# Substitutions in a minibinder against dihydrofolate reductase

The target was bacterial dihydrofolate reductase, the enzyme that reduces dihydrofolate to tetrahydrofolate. Its site combined helices and loops, with hydrophobic side chains lying among several lysines.

Target sequence: MIASVFAMSENRVIGKDNQLPWHLPADLKFFKNLTTGHPIIMGRKTFESIGKPLPHRTSIIITRQAGYSPPNCIVLHDVPGAIQEALTINPNVFIIGGAEVLQQALPFIDTMYLTLIHAHFEGDTFYPEIDPAQWQEVSRQNFEADEKNLYPYSFIKLQKSPGLH

Starting binder, 65 residues: MTEEEFEEELKKVLKMVPNIDPEVKEEIKKAMRKYFEQVKAGKMSDSGLLLNFFLEMDPVFFPNE

Predicted starting complex, target first:
């Protein structure tokens, strides 16, 4: 399984100023449970936003910056190479961001783990429209806002539609 | 992130768990300040602070999960 995992707003915002414009602790826990024990692929800016390799995961960073070698990370130069390296580690691979890496991964992924925040946000970074002819929703869990999670949200799993490539 | 913005974020976090033991409240403050020092050093973003904090303090915020 080669999966993207990301959160977006109703207006498809996935970032503002190289960070998330919302606080959704339930999404962070979902992300932890999904990715623990697996390779995670990210761009340099996403890694620097996180600030360290996340525990119990293999961090793969995509950059062309020469000499970029943070400790306990694998550094590669492109998405196809990163996916190939990740597959040598585990059959389940996750692409976590940013927007450019997520978009470049689209031809290679078979699964999307999408957290949809049911609100509009101002942002500078967007996810492209998801074509419903190419992607089938296979599960959805809907949640109301609560004292910990200030916006309504859904965990949505999409799979590439059979016979459409 | 300024000290004022950090204190506002800390207030928001503590409002998520209004009935916690004072010892756990101090653990929350210490953990968030640890990551705030990384933000001040330019080594982490505000979103990175929250990600790392909630991953570390998961049992406090999601005790039945």
């Amino acid at each position: 399984m080669i999966a993207s995992v990301f959160a977006m707003s109703e207006n498809r915002v996935i970032g503002k100023d190289n960070q998330l414009p919302w606080h959704l602790p339930a999404d962070l826990k979902f992300f932890k449970n999904l990715t623990t024990g697996h390779p995670i692929i990210m761009g340099r800016k996403t890694f620097e936003s996180i600030g360290k390799p996340l525990p119990h995961r293999t961090s793969i960073i995509i950059t062309r910056q020469a000499g970029y070698s943070p400790p306990n990370c694998i550094v590669l130069h492109d998405v196809p190479g990163a996916i190939q390296e990740a597959l040598t580690i585990n059959p389940n691979v996750f692409i976590i961001g940013g927007a450019e890496v997520l978009q470049q991964a689209l031809p290679f992924i078979d699964t999307m783990y999408l957290t949809l925040i049911h609100a509009h946000f101002e942002g500078d970074t967007f996810y492209p429209e998801i074509d419903p002819a190419q992607w089938q929703e296979v599960s959805r869990q809907n949640f109301e806002a609560d004292e910990k999670n200030l916006y309504p949200y859904s965990f949505i799993k999409l799979q590439k539609s059979p016979g459409l490539h | 992130m300024t000290e004022e913005e950090f204190e506002e974020e800390l207030k928001k976090v503590l409002k998520m768990v209004p009935n916690i033991d004072p010892e756990v409240k101090e653990e929350i403050k210490k953990a968030m300040r640890k990551y705030f020092e990384q933000v001040k050093a330019g080594k982490m973003s505000d979103s990175g602070l929250l990600l790392n904090f909630f991953l570390e303090m998961d049992p406090v915020f999601f005790p039945n999960e």

The binder met the site mainly through its third helix and the neighboring loops. Every structure and effect described here came from computational prediction, with nothing measured in a laboratory. Each step was compared with the parent sequence, the best design up to that point.

## Step 1: L50F

Binder Leu50, in helix 3, packed against target His23. The predicted effect of phenylalanine was positive, and L50F entered the parent sequence. Phe50 kept the same partner, and its flat ring may have offered the histidine a broader surface.

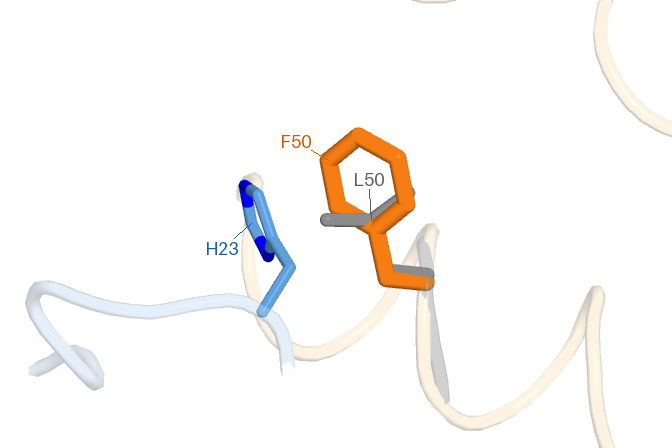
L50F beside target His23, with the old side chain gray, the new one orange and target residues blue. Dashes in these pictures mark polar contacts in a single prediction; the discussion ignores those that don't recur across predictions.

## Step 2: D58L + F62Y

Binder Asp58, in helix 3, formed salt bridges with target Lys29 and Lys32, while Phe62, in the following loop, rested on target Pro25 and Lys29. The pair was expected to enhance affinity and was carried forward.

Leu58 still lay against both lysines, whose long hydrocarbon stems can accommodate a nonpolar neighbor. Tyr62 added packing on target Lys148 and a hydrogen bond to Asn149. Either substitution could have supplied the gain, which came despite the lost salt bridges.

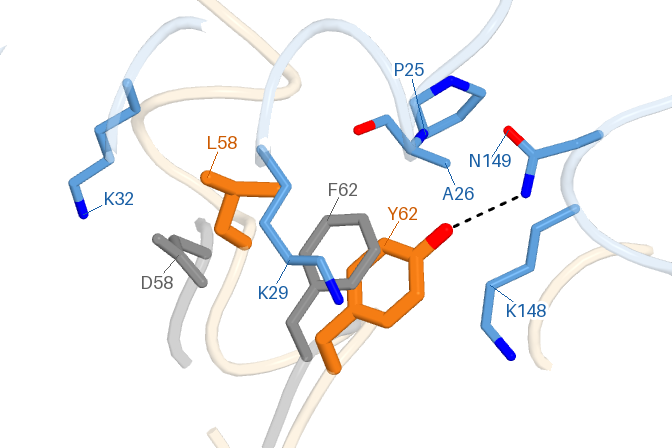
D58L + F62Y with target Pro25, Lys29, Lys32, Lys148 and Asn149.

## Step 3: F54L + L55I

In helix 3, binder Phe54 covered target Pro25 and Leu28, and Leu55 touched target Leu28, Lys32 and Leu54. The predicted effect was strongly negative, so the parent sequence stood. Leu54 of the binder retained the ring's partners, but Ile55 reached only Lys32. A smaller side chain beside one branched near the backbone probably filled this hydrophobic patch less well.

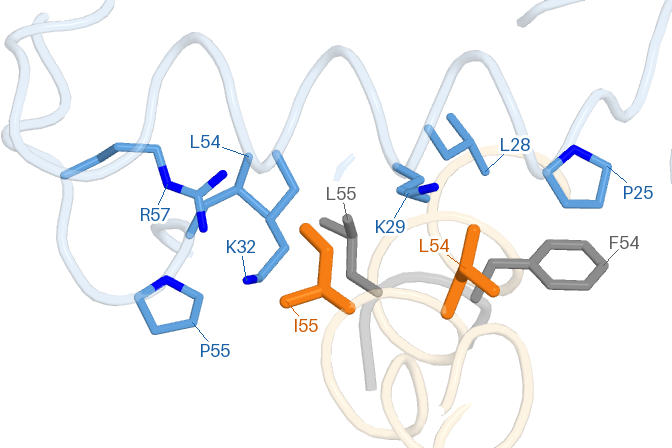
F54L + L55I with target Pro25, Leu28, Lys32 and Leu54.

## Step 4: K43R + Y62F + E65H

All three positions lay in binder loops. Lys43 grazed target Glu48 and Gly51, Tyr62 hydrogen-bonded to target Asn149, and Glu65 formed a salt bridge with target Lys29. The variant was expected to reduce affinity sharply and was discarded.

Arg43 remained peripheral, Phe62 lost Asn149 and Lys148, and His65 only brushed Lys29. Removing both polar links plausibly loosened the binder's tail.

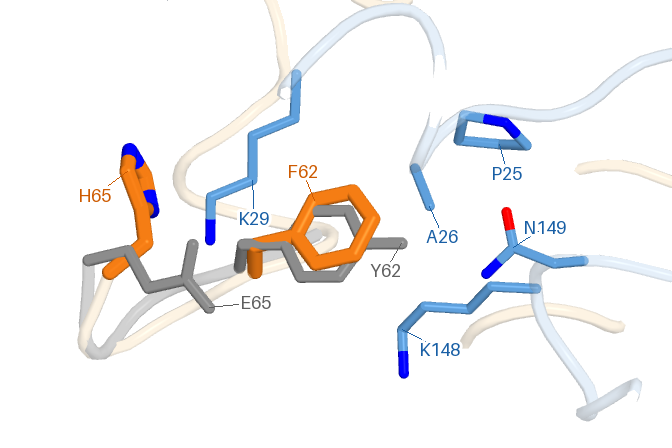
Y62F and E65H with target Pro25, Lys29, Lys148 and Asn149.

## Step 5: M44F + L51S + L55M

Binder Met44, in a loop, contacted target Ile50. In helix 3, Leu51 sat against target Leu28, Ile50 and Leu54, and Leu55 shared both leucines. The predicted effect was severely negative, and the set was rejected. No reliable binding arrangement emerged. Placing a small polar serine on a hydrophobic patch was one possible cause.

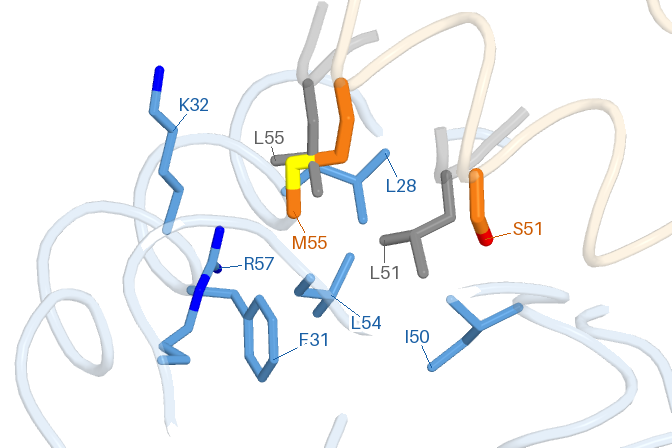
L51S and L55M with target Leu28, Lys32, Ile50 and Leu54.

## Step 6: L51F + Y62F

Binder Leu51 occupied that same patch, while Tyr62 reached target Lys148 and Asn149. A large reduction in affinity was predicted, leaving the parent sequence unchanged.

Phe51 kept the leucine's partners and added target Phe31, so extra contact did not guarantee a better design. Phe62 again lost Lys148 and Asn149. The missing hydroxyl, crowding at position 51, or both could have been responsible.

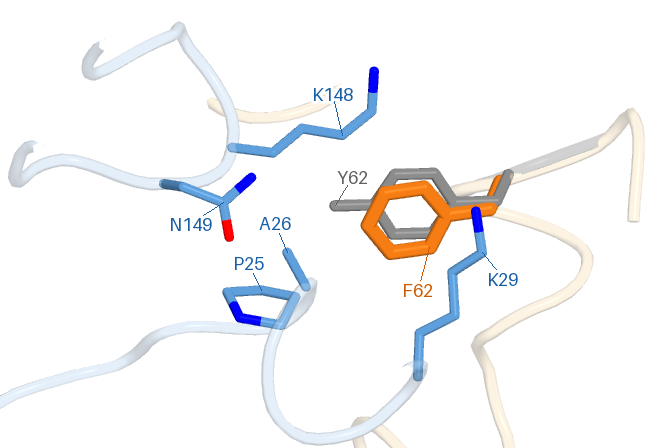
Y62F with target Pro25, Ala26, Lys29, Lys148 and Asn149.

## Step 7: I20V + S45G + L51I

Binder Ile20, in a loop, had no consistent target partner. Ser45, just before helix 3, hydrogen-bonded to target Ser49 through both side chain and backbone, and Leu51 packed on target Leu28, Ile50 and Leu54. Together the substitutions had a positive predicted effect and produced the next parent sequence.

Val20 stayed out of the interface, Gly45 kept only the backbone bond, and Ile51 touched its patch lightly. The backbones of binder Asp46 and Ser47 gained hydrogen bonds to target Gln19. Glycine may have let the start of the helix settle differently, although its contribution was not isolated.

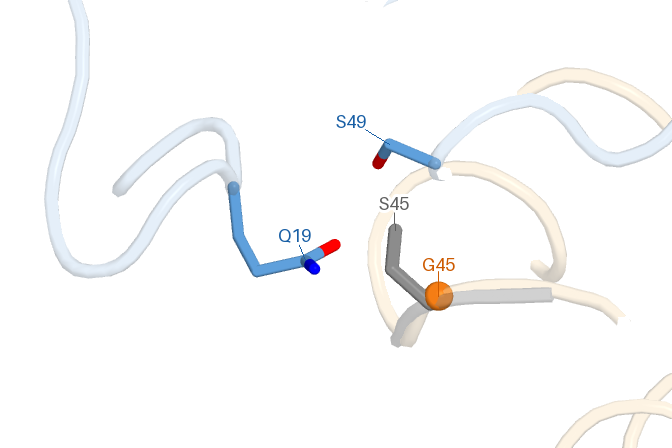
S45G with target Gln19 and Ser49.

## Step 8: S47R + G48I + L55G

Near the start of helix 3, binder Ser47 hydrogen-bonded to target Gln19 and the Leu20 backbone, and Gly48 bonded to the target Ser49 backbone. Leu55 lay on target Leu28, Lys32 and Leu54. Affinity was expected to fall steeply, and the variant was dropped.

The complex could not be modelled with confidence. Bulky residues may have obstructed the close backbone approach, while glycine removed a packing side chain and could have weakened the helix.

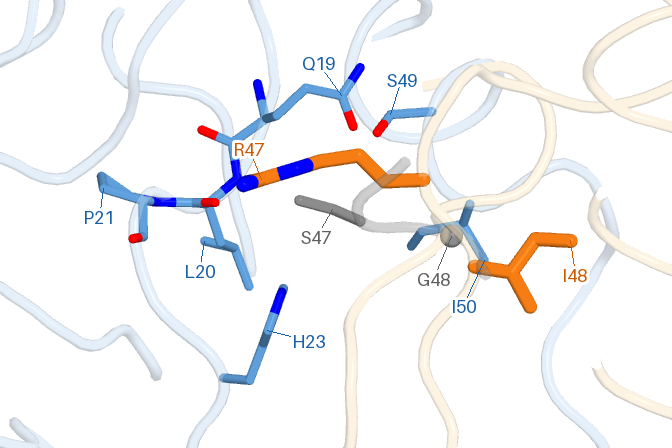
S47R and G48I, laid onto the earlier design's pose, with target Gln19, Leu20 and Ser49.

## Step 9: M16L + V17W + F61E

Binder Met16, in helix 1, packed on target Pro25 and Lys148. That lysine also met Phe61 of helix 3 and, faintly, loop residue Val17. The combination had a strongly negative predicted effect and was not kept. Its placement on the target was uncertain. Glutamate might have paired with the lysine, but any such benefit apparently failed to offset the altered nonpolar packing.

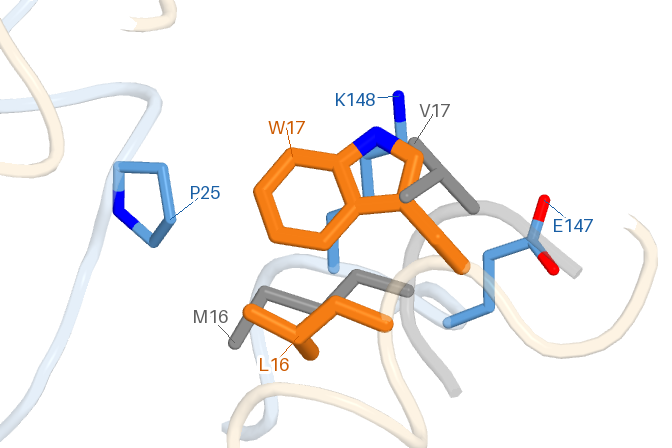
M16L and V17W with target Pro25, Glu147 and Lys148.

## Step 10: G45S + L58I + Y62F

Binder Gly45 bonded to the target Ser49 backbone, and Leu58 lay against target Lys29 and Lys32. Tyr62 now hydrogen-bonded to both Asn149 and the Ala26 backbone of the target. These substitutions were expected to reduce affinity, so the parent sequence was retained.

Ser45 recovered its bonds to Ser49 and Ile58 kept both lysines, but Phe62 lost both hydrogen bonds. Y62F had now appeared in three losing combinations, which suggested, without proving, that the hydroxyl mattered.

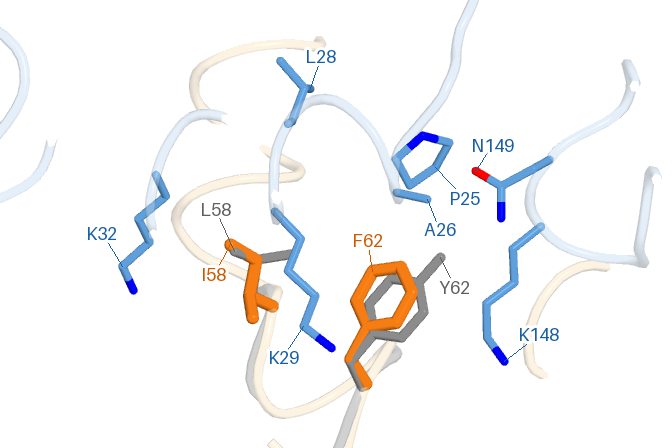
L58I and Y62F with target Ala26, Lys29, Lys32, Lys148 and Asn149.

## Step 11: I51K

Binder Ile51 made light contact with target Leu20, Leu28, Ile50 and Leu54. With lysine there, the predicted effect was strongly negative, and isoleucine stayed. No dependable pose was found. This lone substitution showed that a lightly touching position could still be sensitive, probably because a charge is costly to bury among hydrophobic residues.

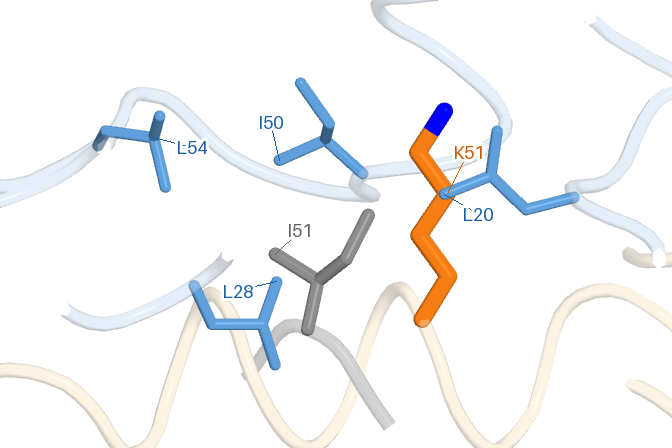
I51K with target Leu20, Leu28, Ile50 and Leu54.

## Step 12: F61D + Y62I

Binder Phe61 rested on target Lys148, while Tyr62 spanned target Pro25, Ala26, Lys29, Lys148 and Asn149. The pair was expected to reduce affinity greatly and was set aside. The model gave no trustworthy complex. Losing two rings and the tyrosine hydroxyl likely left too little to hold this edge of the site.

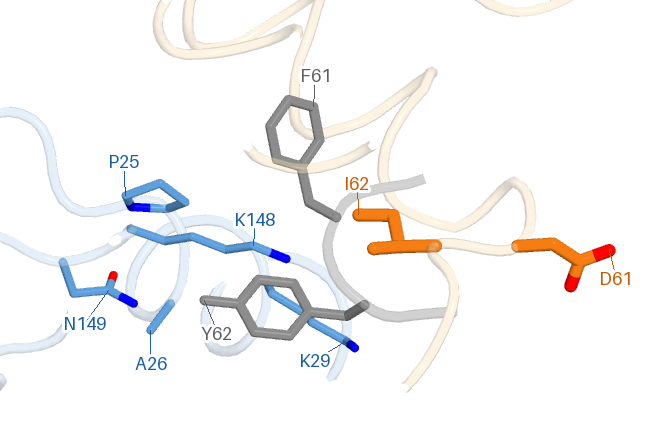
F61D + Y62I with target Pro25, Ala26, Lys29, Lys148 and Asn149.

## Step 13: Y35E + Y62Q

Binder Tyr35, in helix 2, only skimmed target Lys52, whereas Tyr62 both packed and hydrogen-bonded. A large negative effect was predicted, and neither substitution was adopted. The binding geometry was unresolved. Glutamine can form hydrogen bonds but lacks tyrosine's rigid ring, and Glu35 may also have disturbed the binder's own fold.

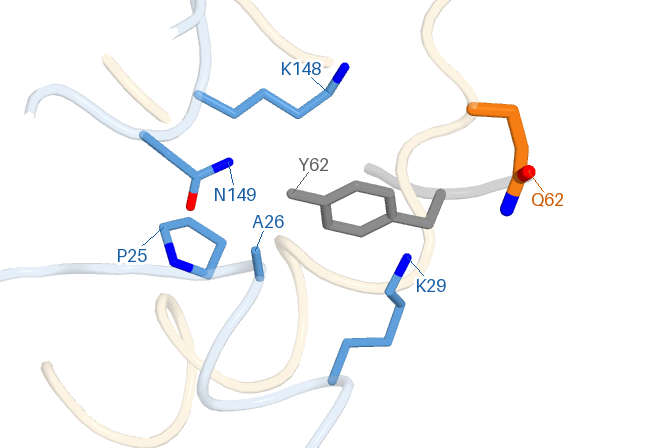
Y62Q, laid onto the earlier design's pose, with target Pro25, Ala26, Lys29, Lys148 and Asn149.

## Step 14: M16A + N52W + L58Q

Binder Met16 touched target Pro25 and Lys148. In helix 3, Asn52 hydrogen-bonded to the target Ile50 backbone and packed on Lys52, while Leu58 met target Lys29 and Lys32. Predicted affinity dropped sharply, and the parent sequence remained.

No convincing pose resulted. Tryptophan may have been too large to replace the asparagine's bond, and the other two substitutions reduced nonpolar surface.

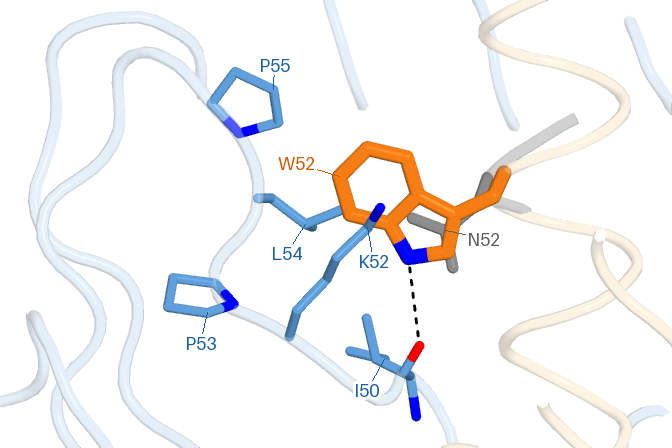
N52W with target Ile50, Lys52 and Leu54.

## Step 15: S47P + F54M + L58Y

Along helix 3, binder Ser47 bonded to target Gln19 and Leu20, Phe54 covered target Pro25 and Leu28, and Leu58 contacted target Lys29 and Lys32. The predicted effect was heavily negative, and the variant went no further.

Pro47, lacking both a hydroxyl and a backbone NH, merely packed on Gln19. Met54 kept the ring's partners and added Lys29, but Tyr58 lost Lys32 and only grazed Lys29 and Lys148. The lost hydrogen bonds and looser fit at position 58 both plausibly contributed.

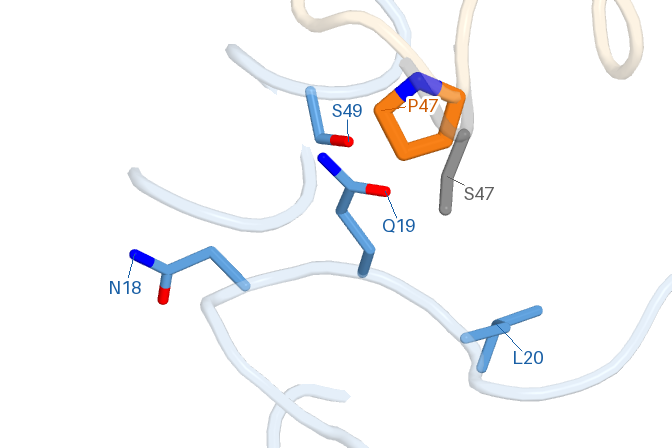
S47P with target Asn18, Gln19, Leu20 and Ser49.

## Step 16: F54I + F61Y + Y62E

Binder Phe54 lay on target Pro25 and Leu28, Phe61 on target Lys148, and Tyr62 between target Pro25 and Asn149. The substitutions were expected to reduce affinity substantially and were rejected.

Ile54 kept its partners, but neither Tyr61 nor Glu62 held a stable contact, and binder Leu58 lost both lysines. This end of the binder appeared to have lifted away.

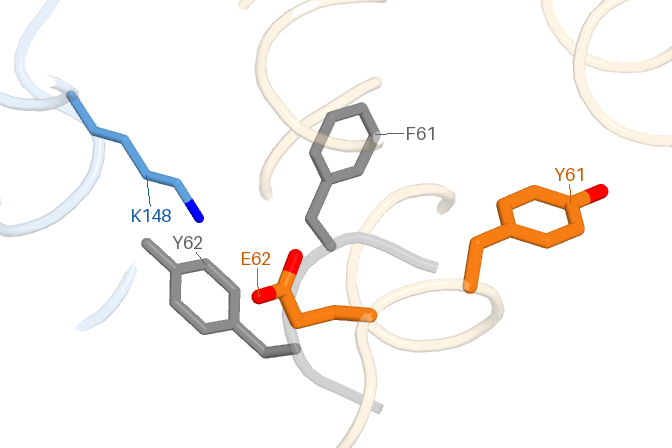
F61Y and Y62E near target Lys148, with the old binder laid onto the new pose.

## The resulting design

The best design came from step 7 and carried I20V + S45G + L50F + L51I + D58L + F62Y. Its interface was modelled with confidence, and its predicted binding was far better than that of the starting binder.

Final sequence: MTEEEFEEELKKVLKMVPNVDPEVKEEIKKAMRKYFEQVKAGKMGDSGLFINFFLEMLPVFYPNE

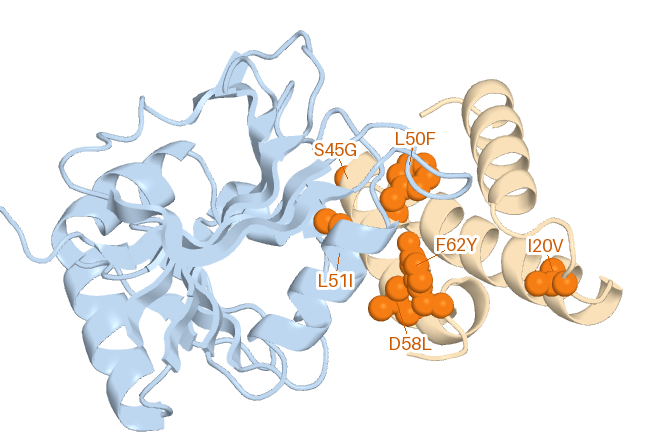
The final complex, with the target pale blue, the binder pale orange and side chains that differ from the start as orange spheres.

## What the target wants from a binder

The predictions favored a nonpolar face on binder helix 3. Phe50 met target His23, Phe54 covered target Pro25 and Leu28, and Ile51 and Leu55 faced the patch around target Leu28 and Leu54. Binder Leu58 lay against target Lys29 and Lys32, while Met16 and Phe61 packed on target Lys148.

Polar contacts held the two ends. At one, the favored design used small residues, Gly45, Ser47 and Gly48, to approach target Gln19, Leu20 and Ser49, with binder Asn52 bonding to the target Ile50 backbone. At the other, binder Tyr62 combined ring packing with hydrogen bonds to target Ala26 and Asn149, and Glu65 paired with target Lys29.

The clearest thing to avoid was lysine at binder position 51. Evidence from combined substitutions also argued against replacing Tyr62, Phe54 or Leu55, placing bulk or proline at the start of helix 3, and trading the rings at 61 and 62 for acids simply because target lysines lay nearby.